# Side chains at an antibody interface with FliW

The starting design was an antibody Fv modelled against FliW, a flagellar assembly factor from Bacillaceae. It sat on the target mainly through CDR-H3 of the heavy chain (HC) and CDR-L1 of the light chain (LC).

Target sequence: MNIKTRYHEEIEVSKEDIIYFGSGIPGFPEDKEFINLPLGMDSSFSILQSINNEELGFVIAEPFSFFKEYEFDLDESVITQLKIKDKTDIIIYSIVTLGDSLATSTVNLQAPIIINKRESLGKQAILNTDKYHTKHVLATKKQMGQEG

Starting design: VH: EVQLVESGGGLVQPGGSLRLSCAASGFTISDYTMNWVRQAPGKGLEWVGEILSKDFGGTTHYAESVKGRFTISRDDSKNSLYLQMNSLKTEDTAVYYCARGPAPTAYLGDPEARKFPWGQGTTVTVSS VL: DIVMTQTPLSLSVTPGQPASISCKSSQSFDEFIADLYRNWVLQKPGQSPQRLIYETSVRDSGVPDRFSGSGSGTDFTLKISRVEAEDVGVYYCMQLAGYITFGQGTKLEIK

Co-folded model of the target and the binder:
């Protein structure tokens, strides 16, 4: 099937690539079908694109590429809801809030996107811990375009 | 409704000082990068400087043409942005606008992230 | 400093003919960030600047479909498929990535 997207324009989507979010994503409960679209080669970033809403795409990152010690336990309810049977079936993404550069962008480590790639099921889960927050800076140095 | 209102413009001699104000309503100023932009008579638009949101420490940056002479600050209790201009030159003569930077974008297609409100400007004239 | 180079600086167009304005940035950004922040602004005579195009190619509310934007990398372009008398003014490219930067402006006049 063909869908329109804001960033990737019109693309062909196979049913096998669609990830079902039974509760949608917070703020968007009616958008239950998403596809992960890469943002170029060797990028740690991609877009989690709604199948039914051209304007809805979340910039996501593999959080372990930026936060090497990121770790957490999944609630039993999430494991049951996503039909998780094996840790190797799990993919973790984090939503990126874009600023005007990567230096002013943040990552939501408190509410990761959990995907069972075998069952094609996903959920944004909220972690019950003080260790992670909704705004973790990606930044290294501010990007100025010149150095002094 | 989002509004930005500049004030404090006027006539000042070269070497003098002037402080511009920008009163913001309809949004919380410390949640955004705020900017000063100017336009000299008959010339193009020029960015003057910025103050980053509270989440990024309120760090300021300036165009080379004003660095060391101009200081941007904000007062969160008054929801206001300021531009302190010192050692003014005739080249600083312009209409000065304050502008709210784009909102941080959690998803593509967020209409609030695309808004870029400007004020109507205040005129600064630097002349003998 | 980021420099935005705009060409041409002046354009005289017969009504009904197309126009094209180019903009080049001296600095690159990750494309998905840059794409969000490429803008075109029009300042009509005696008026404050008004946004025409945001997100590289999205027309702002009330902007006629004869205006189109495109771009990638450091380059982006505004095209007007058929220039009308109401289109006169100065066009600026504007980039919000990093900090706000403007091209020098292109004055569009009717021949």
């Amino acid at each position: 099937m063909n869908i329109k997207t804001r960033y990737h324009e019109e693309i062909e989507v196979s049913k096998e690539d669609i990830i079902y979010f039974g509760s949608g994503i917070p703020g968007f409960p009616e958008d239950k079908e998403f596809i992960n679209l890469p943002l170029g080669m060797d990028s740690s970033f991609s877009i989690l694109q709604s199948i039914n809403n051209e304007e809805l795409g979340f910039v996501i990152a593999e959080p372990f590429s930026f936060f090497k010690e990121y770790e957490f336990d999944l609630d039993e309810s999430v494991i049951t809801q996503l039909k998780i049977k094996d840790k190797t079936d799990i993919i973790i993404y984090s939503i990126v809030t874009l600023g005007d550069s990567l230096a002013t962008s943040t990552v939501n480590l408190q509410a990761p996107i959990i995907i069972n790639k075998r069952e094609s099921l996903g959920k944004q889960a909220i972690l019950n811990t003080d260790k992670y927050h909704t705004k973790h800076v990606l930044a290294t140095k501010k990007q100025m375009g010149q150095e002094g | 409704e989002v509004q930005l209102v500049e004030s404090g413009g006027g006539l000042v001699q070269p070497g003098g000082s002037l402080r511009l104000s920008c009163a913001a309503s309809g949004f919380t100023i410390s949640d955004y990068t705020m900017n000063w932009v100017r336009q000299a008579p008959g010339k193009g638009l020029e960015w003057v400087g910025e103050i980053l949101s509270k989440d990024f420490g309120g760090t300021t940056h300036y165009a080379e043409s004003v660095k060391g002479r101009f200081t941007i600050s904000r007062d969160d209790s008054k929801n206001s942005l300021y531009l302190q201009m010192n050692s003014l030159k005739t080249e600083d003569t312009a209409v000065y606008y304050c502008a709210r930077g784009p909102a941080p974008t959690a998803y593509l297609g967020d209409p609030e992230a695309r808004k870029f409100p400007w004020g109507q400007g205040t005129t600064v004239t630097v002349s003998s | 400093d980021i420099v935005m180079t705009q060409t041409p600086l002046s354009l005289s167009v017969t009504p009904g003919q197309p126009a094209s304005i180019s903009c080049k940035s001296s600095q690159s950004f990750d494309e998905f960030i840059a794409d969000l922040y490429r803008n075109w602004v029009l300042q009509k005579p005696g008026q404050s600047p008004q946004r025409l195009i945001y997100e590289t190619s999205v027309r702002d509310s009330g902007v006629p479909d004869r205006f189109s934007g495109s771009g990638s990398g450091t380059d982006f372009t505004l095209k007007i498929s058929r220039v009308e008398a109401e289109d006169v003014g100065v066009y600026y490219c504007m980039q919000l990535a990093g900090y706000i930067t403007f091209g020098q402006g292109t004055k569009l006049e009717i021949k």

All structures and binding changes here are computational predictions, not observations. Binder residues carry HC or LC, and unprefixed residues belong to FliW. Numbering is sequential along each chain, without an antibody scheme.

HC Tyr107 lay against Phe28, Leu56 and Phe58, flanked by main-chain hydrogen bonds from HC Thr105 to Leu98 and HC Leu108 to Gly57. LC Phe32 met a hydrophobic patch around Tyr7, Leu39 and Val59, while LC Ile33 and LC Tyr37 lined the Gly99–Leu102 loop. Salt bridges joined HC Asp55 to Lys135 and LC Glu55 to Arg6. Each round mutated the best design so far, called the reference.

## 1. HC E50R

HC E50R seemed to leave predicted affinity intact and was not kept. HC Glu50 had sat near the like-charged Asp100, whereas arginine only grazed Asp100 and Ser101. Reversing the charge produced no salt bridge, and the original repulsion may have cost little.

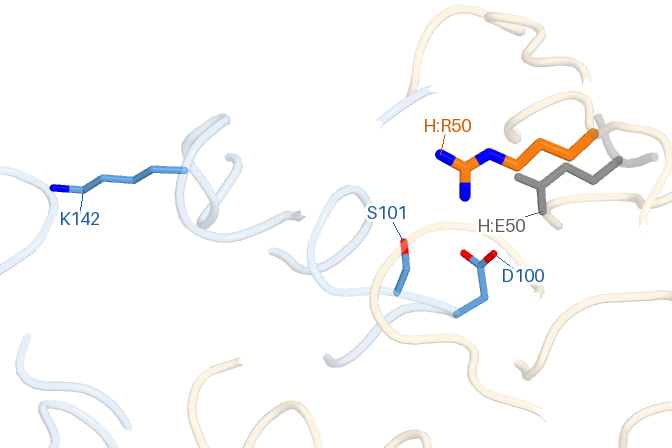
HC E50R beside Asp100, Ser101 and Lys142, with the old side chain gray, the new one orange and target residues blue. These views use one predicted model apiece and draw its polar contacts as dashes; the description keeps to bonds found in a majority of the models.

## 2. HC G109Y/LC I33Y

The predicted effect of HC G109Y/LC I33Y was weaker binding, so the reference stood. HC Tyr109 rested on Glu55, which glycine had scarcely reached. LC Tyr33 kept isoleucine's contacts with Ser101 and Leu102 and added hydrogen bonds to their backbone. These gains do not explain the decline, and neither mutation was tested alone.

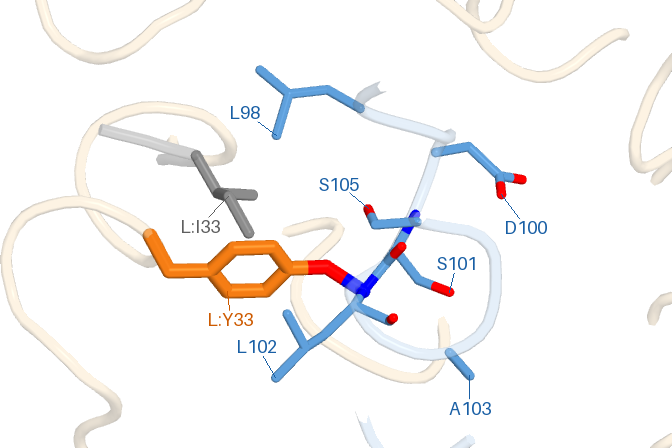
LC I33Y beside the target loop containing Asp100, Ser101 and Leu102.

## 3. HC A106D

Relative to the reference, HC A106D made the Fv a better predicted binder, and it was carried forward. Alanine had only skimmed Phe58, Val59 and Ile95 through Thr97. Aspartate packed against Ile95 and hydrogen-bonded to Thr97. A carboxylate is a good acceptor for a threonine hydroxyl, and this pairing probably outweighed the contacts lost elsewhere with Val137 and Gly99.

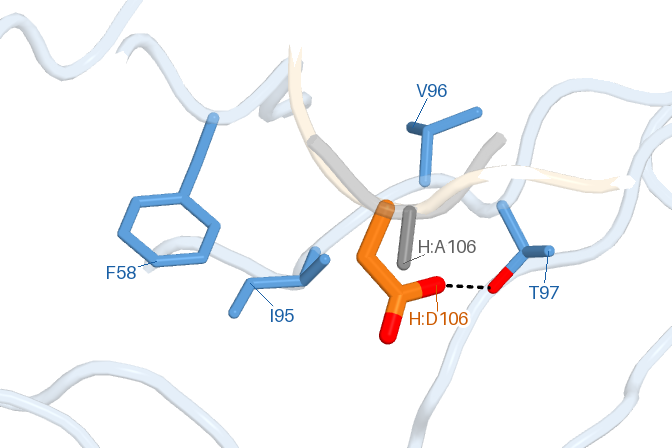
HC A106D with Phe58, Ile95, Val96 and Thr97.

## 4. LC F32G

LC F32G seemed to enhance predicted affinity greatly and joined the reference. The ring had contacted Tyr7, Leu39, Ile47, Val59 and Leu98, while glycine merely brushed Leu39. The Fv shifted on the target, however: LC Ile33 and LC Tyr37 reached Leu98, and LC Glu31 gained a backbone hydrogen bond with Ser43. HC Phe56 left Thr106, and HC Arg114 was no longer near the like-charged Arg6.

A well-packed side chain can still hold its neighbours out of position. Removing the bulk, or adding glycine's backbone freedom, plausibly let the loop seat better.

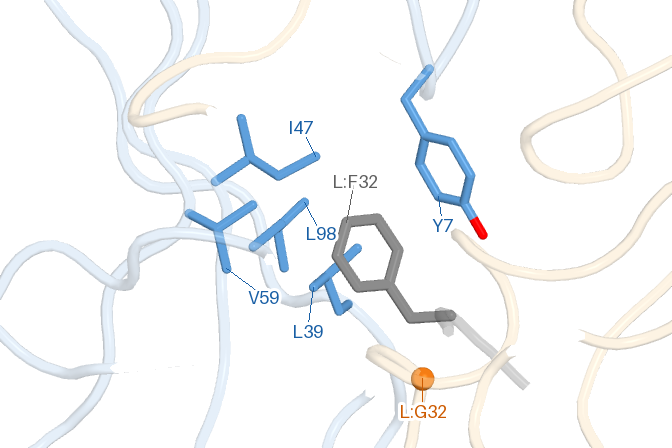
LC F32G among Tyr7, Leu39, Ile47, Val59 and Leu98.

## 5. LC D35R/Y37F

The expected effect of LC D35R/Y37F was stronger binding, and both mutations were kept. LC Asp35 had hardly met Tyr7, but the longer arginine hydrogen-bonded to the backbone of Tyr7 and Leu39. Unlike a carboxylate, its guanidinium can donate to carbonyls.

LC Phe37 gave up tyrosine's hydrogen bonds to Gly99 and Ser105 while staying against Leu98 and Asp100 through Leu102. Nearby, LC Phe29 gained Phe45, and LC Asp30 replaced LC Glu31 in bonding to Ser43. The benefit cannot be assigned to either mutation alone.

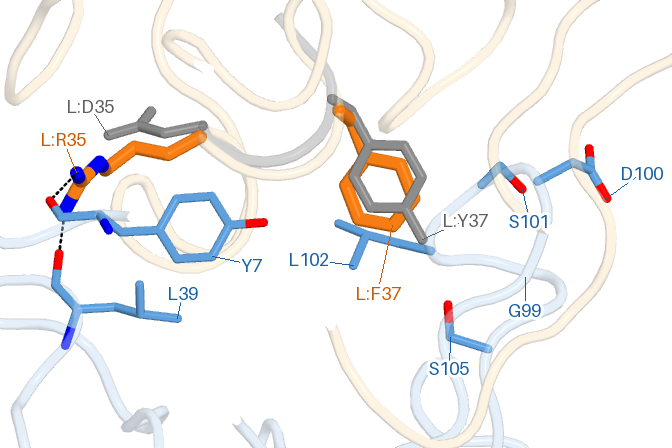
LC D35R/Y37F with Tyr7, Leu39, Gly99 through Leu102, and Ser105.

## 6. LC Y99L

Compared with the reference, LC Y99L gave an equivalent binder in the model and was set aside. Tyrosine had made only glancing contact with Lys141 and Gln146. Leucine leaned on Lys141 and formed a backbone hydrogen bond with Gln146, but these contacts near the target's C terminus apparently added little.

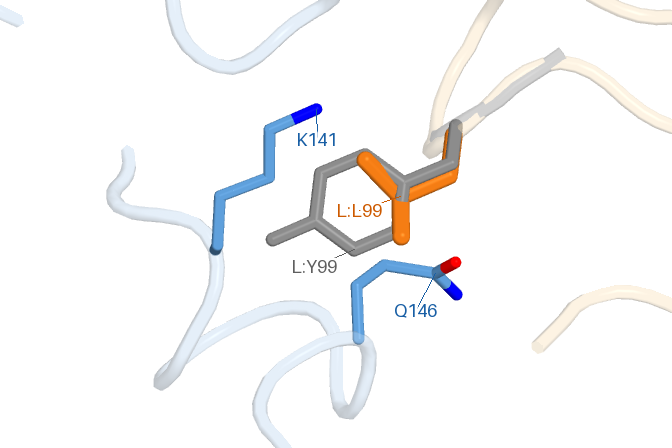
LC Y99L next to Lys141 and Gln146.

## 7. LC D30H/G32L

LC D30H/G32L seemed to diminish predicted affinity sharply and was dropped. Histidine still touched Phe45 but lost aspartate's hydrogen bonds to Ser43 and the Ser44 backbone. Leucine occupied the Tyr7, Leu39 and Val59 patch where LC Phe32 had once sat. The Fv moved, and HC Arg114 lost a hydrogen bond to Gly99.

Together with round 4, this suggests that bulk at LC position 32 is unfavorable, although the lost aspartate bonds could also account for the decline.

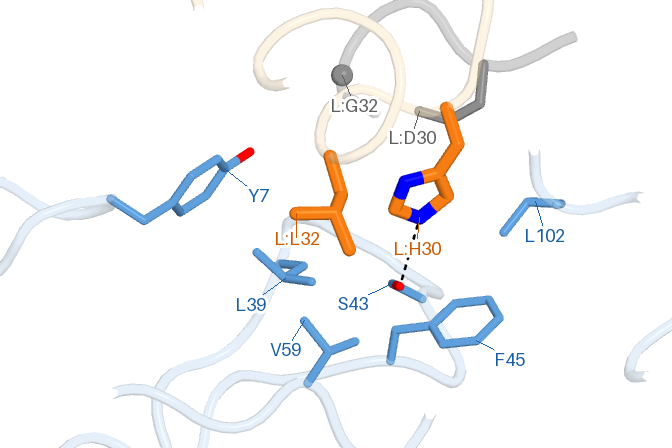
LC D30H/G32L near Tyr7, Leu39, Ser43, Phe45 and Val59, with the old binder overlaid on the new pose.

## 8. HC G101R/Y107N

The computed effect of HC G101R/Y107N was weaker binding, and neither mutation was retained. HC Arg101 lay against Asp100 and bonded to its backbone, where glycine had made little contact. HC Asn107 kept Leu56 and bonded to the Gly57 backbone, but lost tyrosine's packing with Phe28 and Phe58. A small amide covers aromatic surface poorly, which is a plausible cause, though the paired change leaves it unproven.

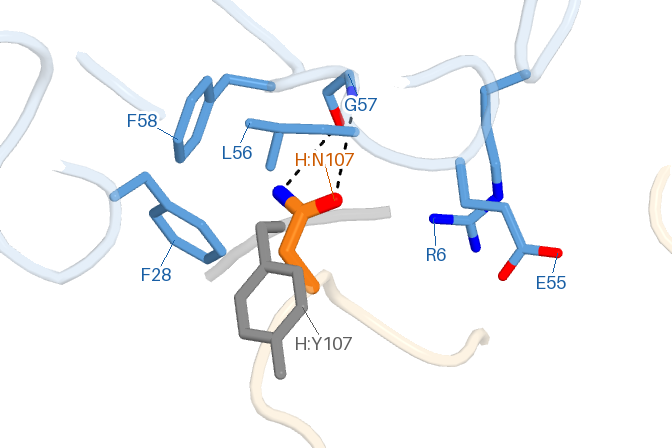
HC Y107N facing Phe28, Leu56, Gly57 and Phe58.

## 9. HC L108A/LC Y99V

Relative to the reference, HC L108A/LC Y99V made an equivalent predicted binder and was not adopted. HC Ala108 lost leucine's contacts with Ile47 and Val59 and picked up Arg6, while keeping Tyr7 and the main-chain bond to Gly57. LC Val99 engaged Gln146 more closely than tyrosine had. The Gly57 bond may matter more than side-chain size, although the two mutations could have offset each other.

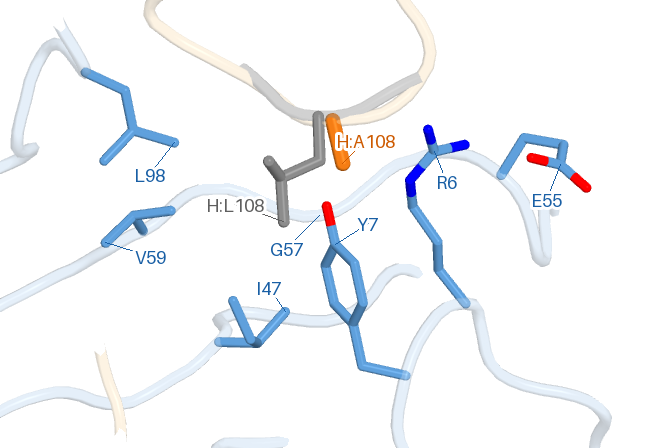
HC L108A with Arg6, Tyr7, Ile47, Gly57 and Val59.

## 10. LC F29I

LC F29I appeared to preserve modelled affinity, and the reference was unchanged. Phenylalanine had contacted Phe45, Phe66, Leu102, Gln143 and Met144, of which isoleucine retained only Gln143. The contacts do not explain why so much hydrophobic packing was dispensable.

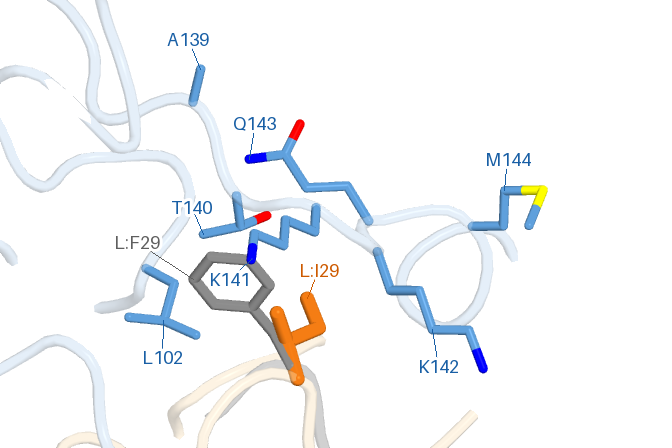
LC F29I near Leu102, Gln143 and Met144.

## 11. LC Y99A

With LC Y99A, binding was predicted to be neither stronger nor weaker, so tyrosine stayed. Its light touch on Lys141 and Gln146 gave way to no persistent contact at all. As with leucine and valine, the result suggests a peripheral position.

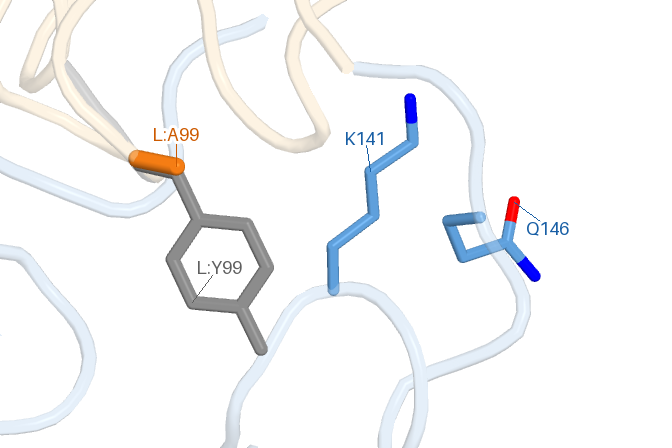
LC Y99A with Lys141 and Gln146.

## 12. HC L108F

Against the reference, HC L108F yielded an equivalent computed binder and was not carried forward. The ring kept Tyr7 and Ile47, lost Val59, and spread onto Arg6, Glu55 and Leu56. Alanine, leucine and phenylalanine all preserved the main-chain bond to Gly57, which may explain this position's tolerance of size.

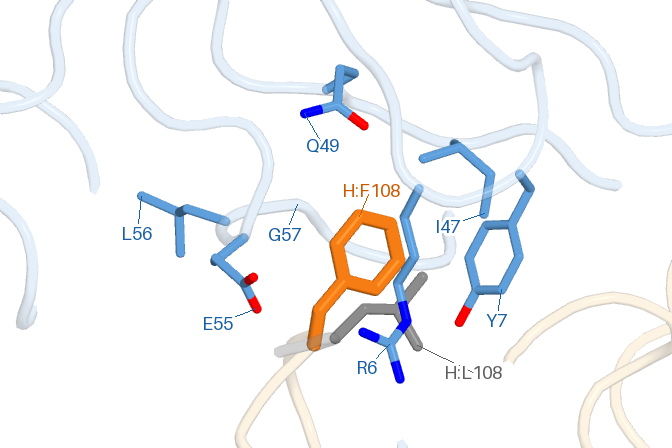
HC L108F among Arg6, Tyr7, Ile47 and Glu55 through Gly57.

## 13. LC I33L/L96T

LC I33L/L96T seemed to leave predicted affinity intact, and the reference held. LC Leu33 retained isoleucine's hydrophobic contacts with Phe45 and Leu102 but lost Leu98. LC Thr96 offered a hydrogen bond to the backbone of Asp100, which leucine had only grazed. The effects may have been small or may have cancelled.

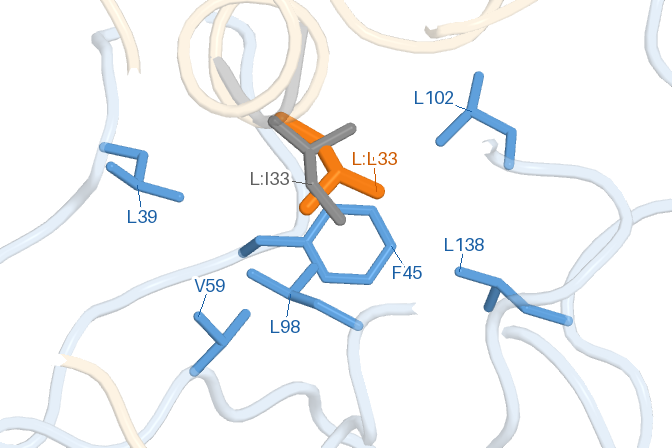
LC I33L beside Phe45, Leu98 and Leu102.

## 14. LC L96I

The expected effect of LC L96I was neither stronger nor weaker binding, and it was not kept. Both isomers sat at the fringe of Asp100 and Ser101, so moving the branch point probably mattered little. A new hydrogen bond from LC Tyr99 to the Gly148 backbone brought no evident benefit.

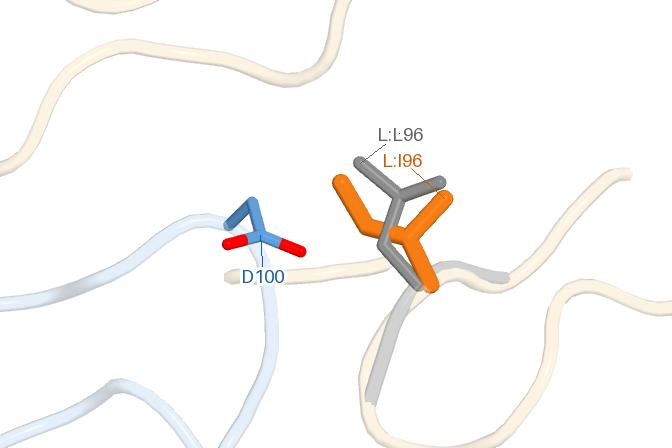
LC L96I near Asp100.

## The final design and what the predictions favor

The best design was the round 5 variant, carrying HC A106D and LC F32G/D35R/Y37F. It was predicted to bind far better than the start, with a confidently modelled interface.

Final design: VH: EVQLVESGGGLVQPGGSLRLSCAASGFTISDYTMNWVRQAPGKGLEWVGEILSKDFGGTTHYAESVKGRFTISRDDSKNSLYLQMNSLKTEDTAVYYCARGPAPTDYLGDPEARKFPWGQGTTVTVSS VL: DIVMTQTPLSLSVTPGQPASISCKSSQSFDEGIARLFRNWVLQKPGQSPQRLIYETSVRDSGVPDRFSGSGSGTDFTLKISRVEAEDVGVYYCMQLAGYITFGQGTKLEIK

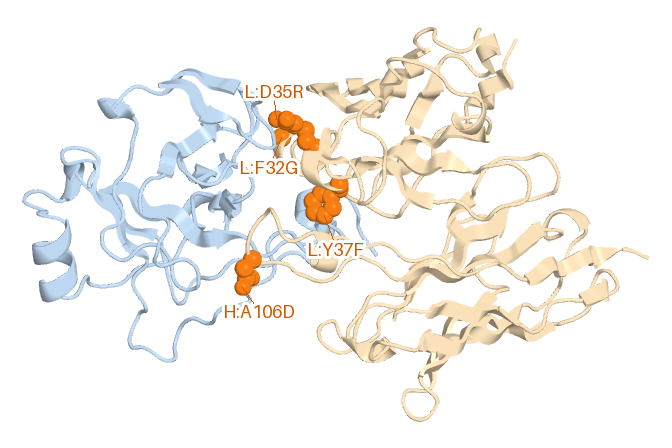
The final complex, with FliW pale blue, the Fv pale orange, and HC A106D and LC F32G/D35R/Y37F as orange spheres.

In CDR-H3, the predictions favor main-chain pairing with Gly57 and Leu98, an acceptor such as HC Asp106 beside Thr97, and probably an aromatic ring at HC position 107. In CDR-L1, they favor glycine at LC position 32, with hydrophobic neighbours covering Phe45, Leu98 and Leu102. They also favor the long donor LC Arg35 together with the nonpolar ring of LC Phe37, and possibly a short acceptor at LC position 30 for Ser43.

The substitutions tried at HC positions 50 and 108 and LC positions 29, 96 and 99 made little predicted difference, and the salt-bridging residues facing Arg6 and Lys135 were never varied. The clearest thing to avoid is bulk at LC position 32. Paired tyrosines at HC position 109 and LC position 33 were also disfavored. In both cases, extra local contacts came with weaker predicted binding, so a side chain is best judged by how the whole interface sits around it.